# Nanobody substitutions against a TPR repeat protein

The target is FOG: TPR repeat, from Sulfuriferula multivorans, possibly a single domain of that protein.

Target sequence: MKEYENGHYQTAAKSLQNALNDELAFKKDRVTAHKYLAFIYCVSDKKKQCREQFKEAMEIDSDFELSPSEAGHPIWGPVFREVQAEQSRHKR

Starting nanobody (VHH), numbered sequentially along the chain: QVQLQESGGGLVQAGGSLRLSCAASGNISSFDFLGWYRQAPGKEREFVAGIIGGITIYADSVKGRFTISRDNAKNTVYLQMNSLKPEDTAVYYCAALRFSDSPLYWGQGTQVTVSS

The predicted pose of the binder on its target:
């Protein structure tokens, strides 16, 4: 677990750090977009599309995880866990 | 209780433009997701565009042609639709979600018809 408050104030060396992070930000944005699409599809009663979006996020970032508050959601939480288990089996 | 009401639909020729509006009865800044869906005859309702997590997301079929936006002062979400095609013909629905409120809120829909 990361210390969230420390992230706000310890990153004072800004311009160089930001330049180094630009490439990761593009990948993070793509993963974030797929995550939110999964949330939308799941609450729209589109379970198949919800699952596909979680799979896309995991294909971009194999370490993709939901935050604890996101993972506990009653609609997409169970769907995420199903996909996570499926993807773990296929990665063997 | 949240109410959403769409307007701005109508008949337009292919290549034309329309702007849909969705007026909300509550403060739209309180929603985690604001979006547009559409349903063509004989098809399931499909996602078109949304605002969530500070980003905009579009279905592939509308990227570069449609733009979602919002005006918090007017409590309104917009869908600017350019370069319209007959395949865009559908009833368009506004949708909103707070993650704390599980059900997605829906408008009543507005018809968009694109003639060739």
């Amino acid at each position: 677990m990361k210390e969230y408050e420390n992230g706000h104030y310890q990153t004072a060396a800004k311009s160089l750090q930001n330049a180094l992070n630009d490439e990761l930000a593009f990948k993070k944005d793509r993963v974030t977009a797929h995550k939110y699409l999964a949330f939308i599809y799941c609450v729209s009663d589109k379970k198949k599309q919800c699952r596909e979006q979680f799979k896309e996020a995991m294909e971009i970032d194999s370490d993709f995880e939901l935050s604890p508050s996101e993972a506990g959601h009653p609609i997409w939480g169970p769907v995420f866990r199903e996909v996570q288990a499926e993807q773990s089996r296929h990665k063997r | 209780q949240v109410q959403l009401q769409e307007s701005g639909g109508g008949l337009v020729q292919a290549g034309g433009s329309l702007r849909l509006s969705c007026a909300a009865s509550g403060n739209i800044s309180s929603f985690d997701f604001l979006g547009w869906y559409r349903q063509a005859p004989g098809k399931e309702r499909e996602f078109v565009a949304g605002i969530i997590g500070g980003i905009t997301i579009y279905a592939d079929s509308v990227k570069g042609r449609f733009t979602i936006s919002r005006d918090n002062a007017k409590n309104t979400v917009y869908l600017q639709m350019n370069s319209l095609k007959p395949e865009d013909t559908a009833v368009y629905y506004c949708a909103a979600l707070r993650f704390s409120d599980s059900p997605l809120y829906w408008g009543q829909g507005t018809q968009v018809t694109v003639s060739s």

All structures and outcomes here are computed predictions, and none has been measured in a laboratory.

## 1. Mutant I52Y

Binder residue I52, in CDR2, rests against the target's helical residue Y36. With tyrosine in its place, the mutant scores below the starting design. No reliable binding mode emerges, so the new contacts are unknown. The larger, more polar ring may fit poorly where the compact isoleucine sat.

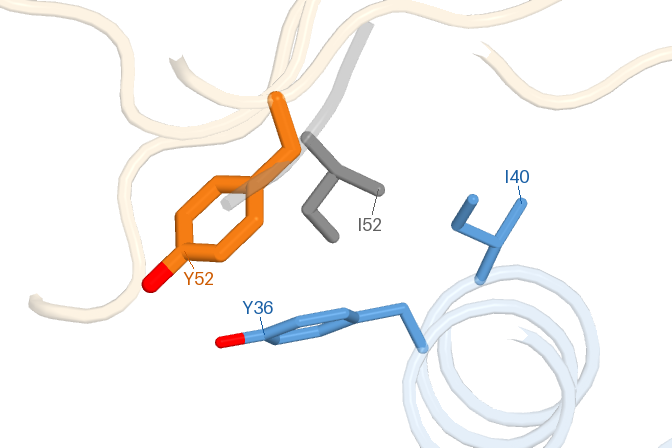
I52Y is overlaid on the earlier pose near target Y36 and I40, with the old side chain gray, the new one orange and target residues blue. These views use one predicted model apiece and draw its polar contacts as dashes; a bond that most other predictions lack is treated as absent in the text.

## 2. Mutant I52L/I57T/L104F

In CDR2, I52 contacts target Y36, and I57 contacts target A33 and L37. L104, in CDR3, only grazes target V43 and S44. Predicted binding is reduced, and the complex cannot be modelled with confidence. Threonine may cover the nonpolar helix face less well than isoleucine, although any of the three substitutions could be responsible.

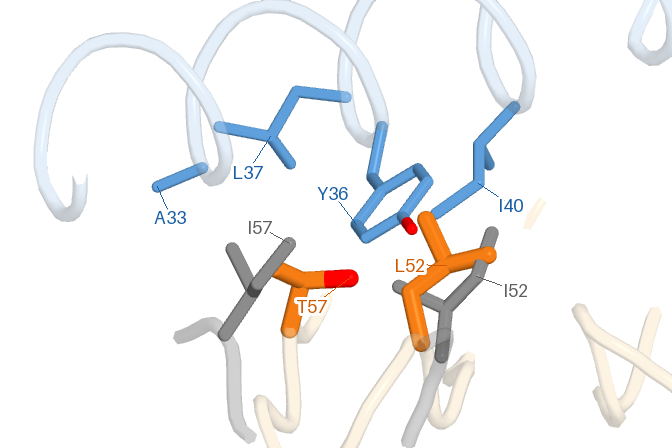
I52L and I57T are shown with target A33, Y36, L37 and I40.

## 3. Mutant F99K

The CDR3 residue F99 lies against target W76. Replacing it with lysine reduces predicted binding and leaves the placement of the nanobody uncertain. A flexible, charged chain is probably a poor substitute for a nonpolar ring beside tryptophan. The starting design remains the best design so far.

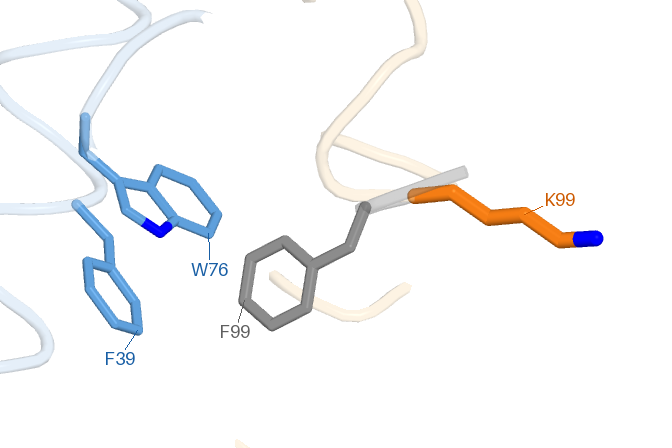
F99K is superimposed on the earlier pose beside target F39 and W76.

## 4. Mutant D32N/G53N/I55Y

D32, in CDR1, has no consistent contact with the target. In CDR2, G53 brushes target Y36 and I55 touches target A33. This mutant scores above the starting design and becomes the best design so far.

N53 now lies against target Y36 and hydrogen-bonds to it, while Y55 covers target T32 and Y36. N32 stays out of contact, and binder L97 gains a contact with target W76. A tyrosine offers both a flat face and a hydroxyl, so surrounding Y36 with an amide and another ring plausibly helps. The three contributions cannot be separated, however, and all three substitutions are carried forward.

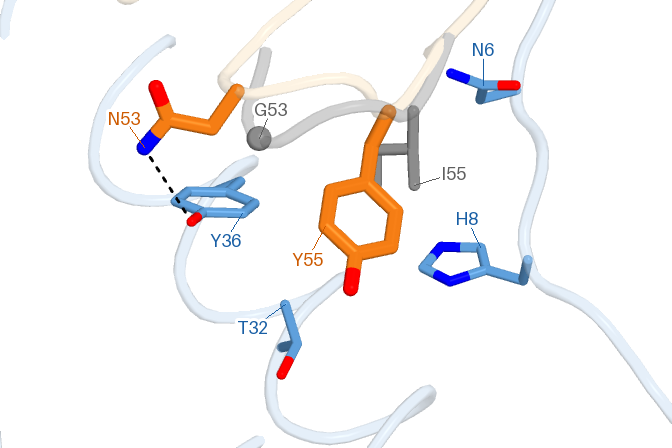
I55Y and G53N appear with target N6, H8, T32 and Y36, the old binder overlaid on the new pose.

## 5. Mutant I52L/Y55F/I57P

All three CDR2 positions touch target Y36. I52 also reaches target I40, Y55 reaches T32, and I57 reaches L37 and I40. The mutant scores far below the best design so far, with no dependable model of the complex. Proline removes a backbone NH and restricts the chain, which could distort CDR2. The reshaped side chain at 52 or the missing hydroxyl at 55 may also matter.

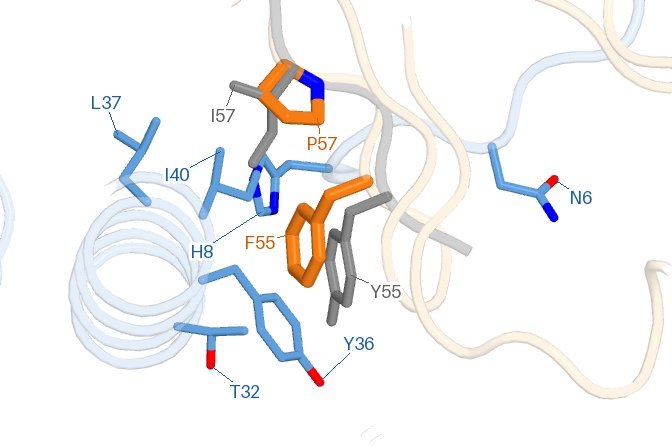
Y55F and I57P are placed on the earlier pose near target T32, Y36, L37 and I40.

## 6. Mutant F99Y

Binder F99 now sits against target F39 as well as W76, and this substitution adds only a hydroxyl to its ring. Predicted binding is sharply reduced, and no trustworthy pose is found. Together with F99K, this suggests a snug, nonpolar site that accommodates polar groups poorly. Being aromatic is apparently not enough.

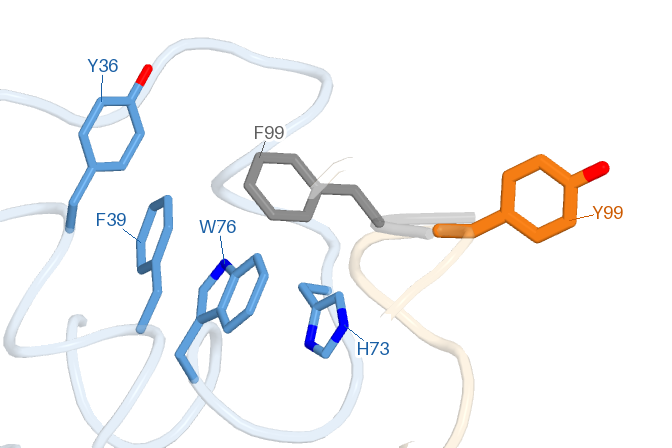
F99Y is overlaid on the earlier pose among target Y36, F39, H73 and W76.

## 7. Mutant Y58T/L97Y/S102R

Y58, in CDR2, makes no lasting target contact. In CDR3, L97 touches target W76 and S102 touches the target's loop residue P74. The combination scores far below the best design so far, and its binding mode is unresolved. Both CDR3 substitutions add bulk at existing contacts and might crowd the interface, though an indirect effect of Y58T is also possible.

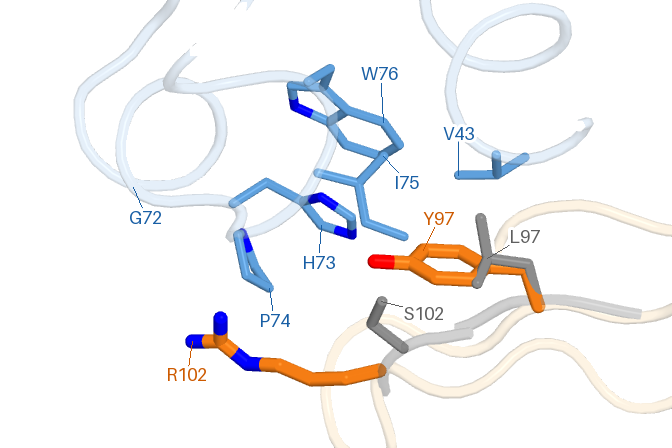
L97Y and S102R are superimposed on the earlier pose near target V43, P74 and W76.

## 8. Mutant G54P

G54 has no steady partner on the target, but lies in CDR2 between the contact residues N53 and Y55. Proline here greatly reduces predicted binding, and the nanobody can no longer be placed confidently. Glycine can adopt backbone angles that proline cannot, so the likely cost is a turn that no longer presents its neighbors to target Y36.

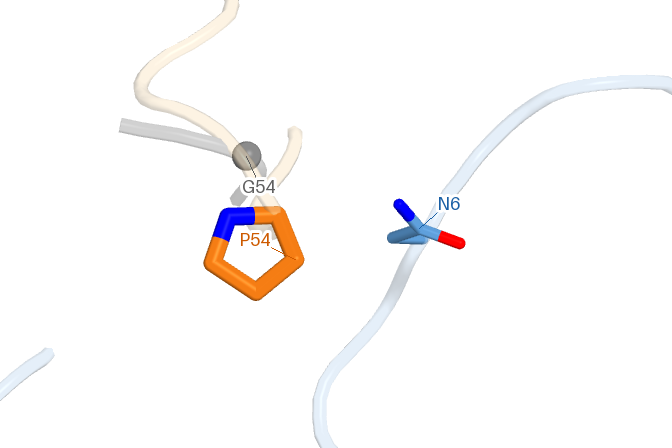
G54P is overlaid on the earlier pose with target N6.

## 9. Mutant N53L/L97E/F99L

Binder N53 touches and hydrogen-bonds to target Y36, L97 contacts target W76, and F99 contacts target F39 and W76. The mutant scores far below the best design so far and yields no credible pose. There are several possible causes: leucine at 53 cannot form a side-chain hydrogen bond, glutamate brings charge to a nonpolar contact, and leucine at 99 lacks the broad ring.

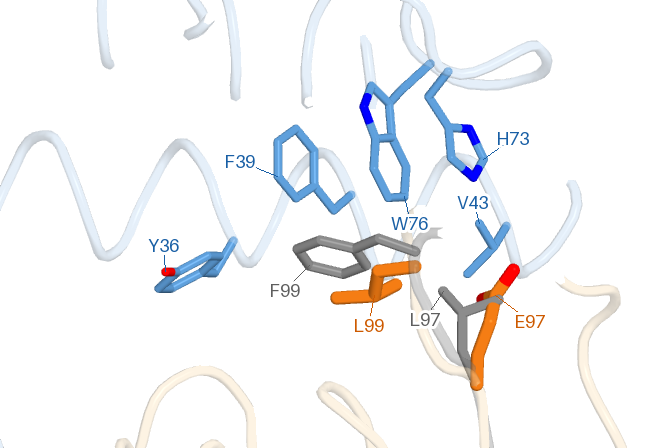
F99L and L97E are placed on the earlier pose near target F39, V43 and W76.

## 10. Mutant I52Y/D101H/L104W

Binder I52 rests on target Y36 and I40. In CDR3, D101 lightly touches target H73, and L104 meets target V43. Predicted binding is strongly reduced, leaving the new contacts undetermined. I52Y was unfavorable alone in the starting design and probably contributes again, while the effects of the other two substitutions remain unknown.

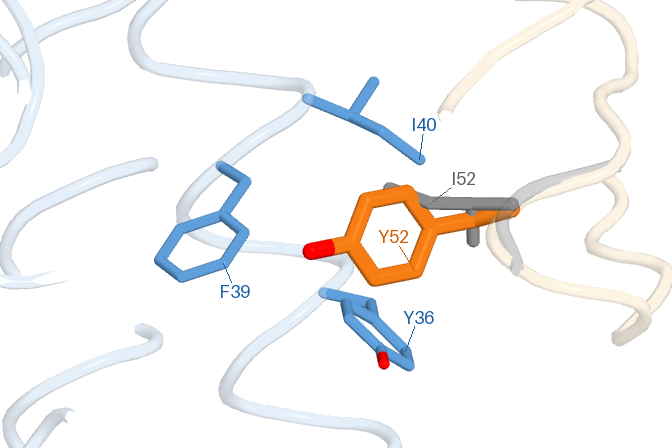
I52Y is superimposed on the earlier pose beside target Y36, F39 and I40.

## 11. Mutant N53L/I57F/L104G

N53 supplies a hydrogen bond to target Y36, I57 spans target Y36, L37 and I40, and L104 covers target V43. This mutant falls far below the best design so far, without a convincing model of the complex. It removes a hydrogen-bonding group, enlarges one nonpolar side chain and deletes another, any of which could spoil the fit.

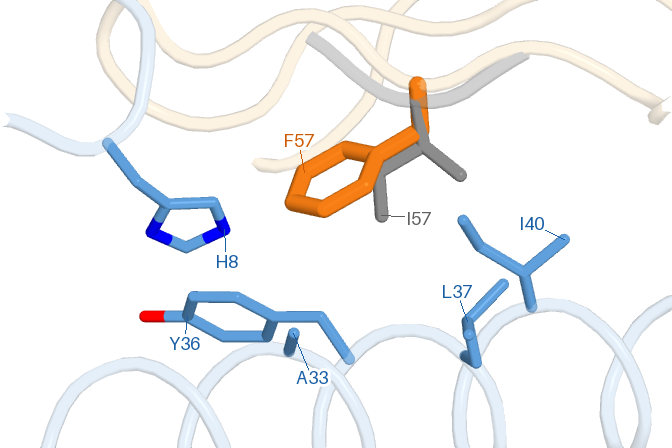
I57F is overlaid on the earlier pose near target A33, Y36, L37 and I40.

## 12. Mutant F33K/G54Q/S102R

Binder F33, in CDR1, lies on target I40. G54 makes no consistent contact, and S102 touches target P74. Predicted binding is greatly reduced, and the pose is again uncertain. Lysine would put a charge against a hydrophobic residue, and glutamine may strain the CDR2 turn, as proline may have done. Neither explanation can be separated from the effect of S102R.

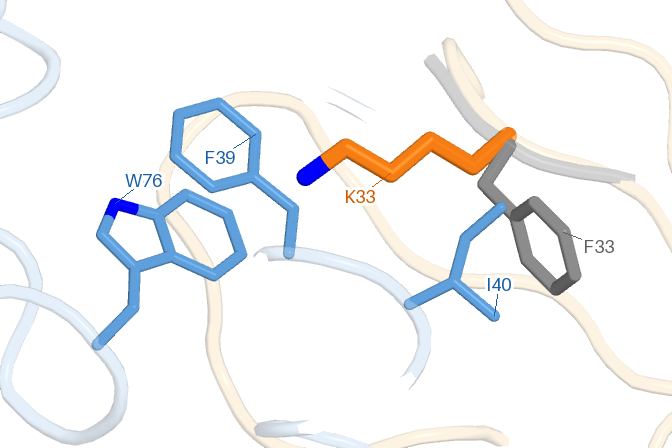
F33K is placed on the earlier pose near target F39, I40 and W76.

## 13. Mutant F31I

F31 belongs to CDR1 and has no persistent contact with the target. With isoleucine here, predicted binding is improved, and the mutant becomes the best design so far.

I31 makes no steady contact either, but binder Y55 now touches target D29 and hydrogen-bonds to it. The smaller side chain may let the neighboring loops settle differently. Any such effect is indirect, and the contacts do not reveal its mechanism.

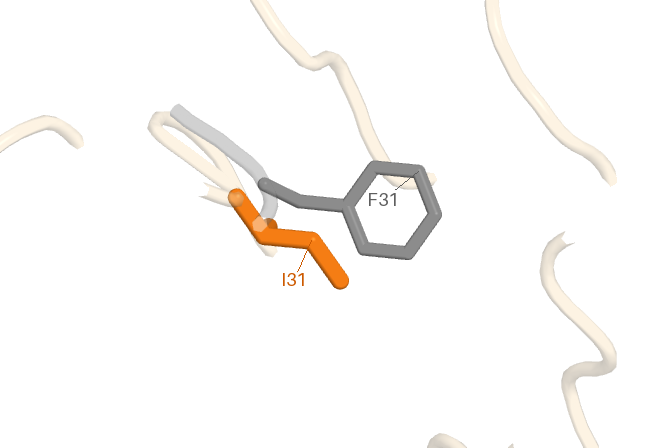
F31I is shown, with no target residue close enough to be drawn.

## 14. Mutant N53D

Binder N53 both lies against target Y36 and hydrogen-bonds to it. Aspartate has nearly the same shape but carries a negative charge. The mutant scores below the best design so far.

D53 keeps the hydrogen bond but loses the close packing with Y36. A carboxylate is more costly to remove from water than an amide, which may explain why the neutral group sits better against the ring. Asparagine is retained.

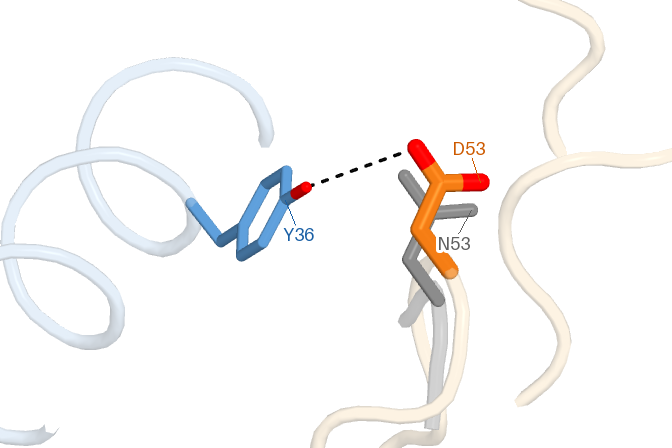
N53D is shown beside target Y36.

## 15. Mutant N53F/Y55R/F99M

Binder N53 hydrogen-bonds to target Y36. Y55 hydrogen-bonds to target D29 and touches T32 and Y36, while F99 contacts target Y36, F39 and W76. The mutant scores far below the best design so far, and no reliable pose is obtained. Arginine could in principle pair with D29, but all three substitutions alter contacts with Y36, and that combined disruption may dominate.

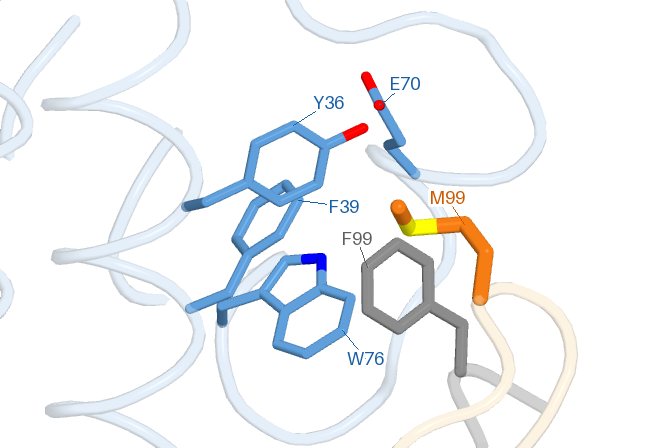
F99M is shown with target Y36, F39, E70 and W76.

## 16. Mutant T56A

T56 lies in CDR2 between Y55 and I57, with no regular target contact of its own. Shortening it to alanine improves predicted binding, and the substitution is kept.

A56 also stays out of contact, while the binder's framework residue F47 gains a contact with target Y41. A small shift in how the nanobody sits is possible, but the contacts do not directly explain the gain.

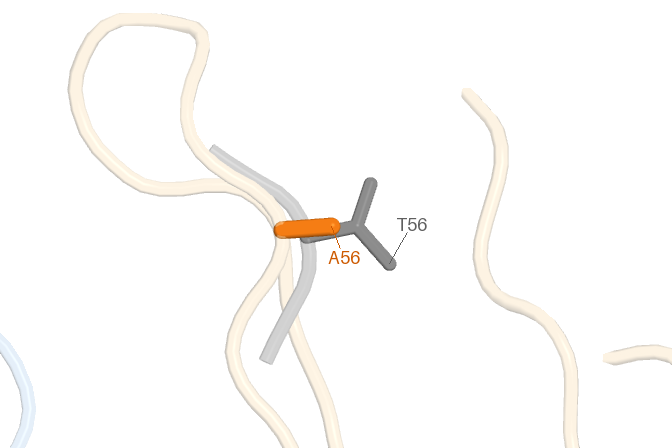
T56A is shown, with no target residue near enough to appear.

## What the predictions favor against this target

The best design overall is mutant 16, which carries F31I/D32N/G53N/I55Y/T56A. It scores far above the starting design, and its interface is predicted with moderate confidence.

Final sequence: QVQLQESGGGLVQAGGSLRLSCAASGNISSINFLGWYRQAPGKEREFVAGIINGYAIYADSVKGRFTISRDNAKNTVYLQMNSLKPEDTAVYYCAALRFSDSPLYWGQGTQVTVSS

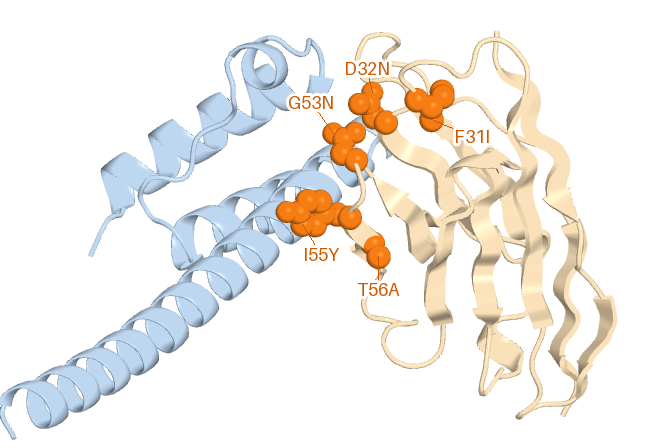
The final complex is shown with the target pale blue, the binder pale orange and the side chains that differ from the start as orange spheres.

The predictions favor a largely nonpolar surface over the target's helical residues Y36, L37 and I40. Binder I52 and I57 supply compact, branched side chains there, and F33 and F47 add rings. Target Y36 also takes a hydrogen bond from a neutral amide at binder 53 and packing from Y55. The hydrogen bond between Y55 and target D29 is absent from the final model, so it appears dispensable.

In CDR3, phenylalanine is favored at 99, where it meets target F39 and W76 and forms a backbone hydrogen bond to H73. Binder L97 and L104 cover target V43, with L97 also reaching W76. In the framework, binder Y37 hydrogen-bonds to target S44 and binder E44 forms a salt bridge with target K46, although neither position was varied.

Single substitutions argue against tyrosine at binder 52, aspartate at 53, proline at 54, and lysine or tyrosine at 99. Warnings drawn from combined substitutions are less certain. The predictions favor preserving the close nonpolar fit and the glycine in the CDR2 turn, with smaller side chains at 31 and 56, just outside the contact surface.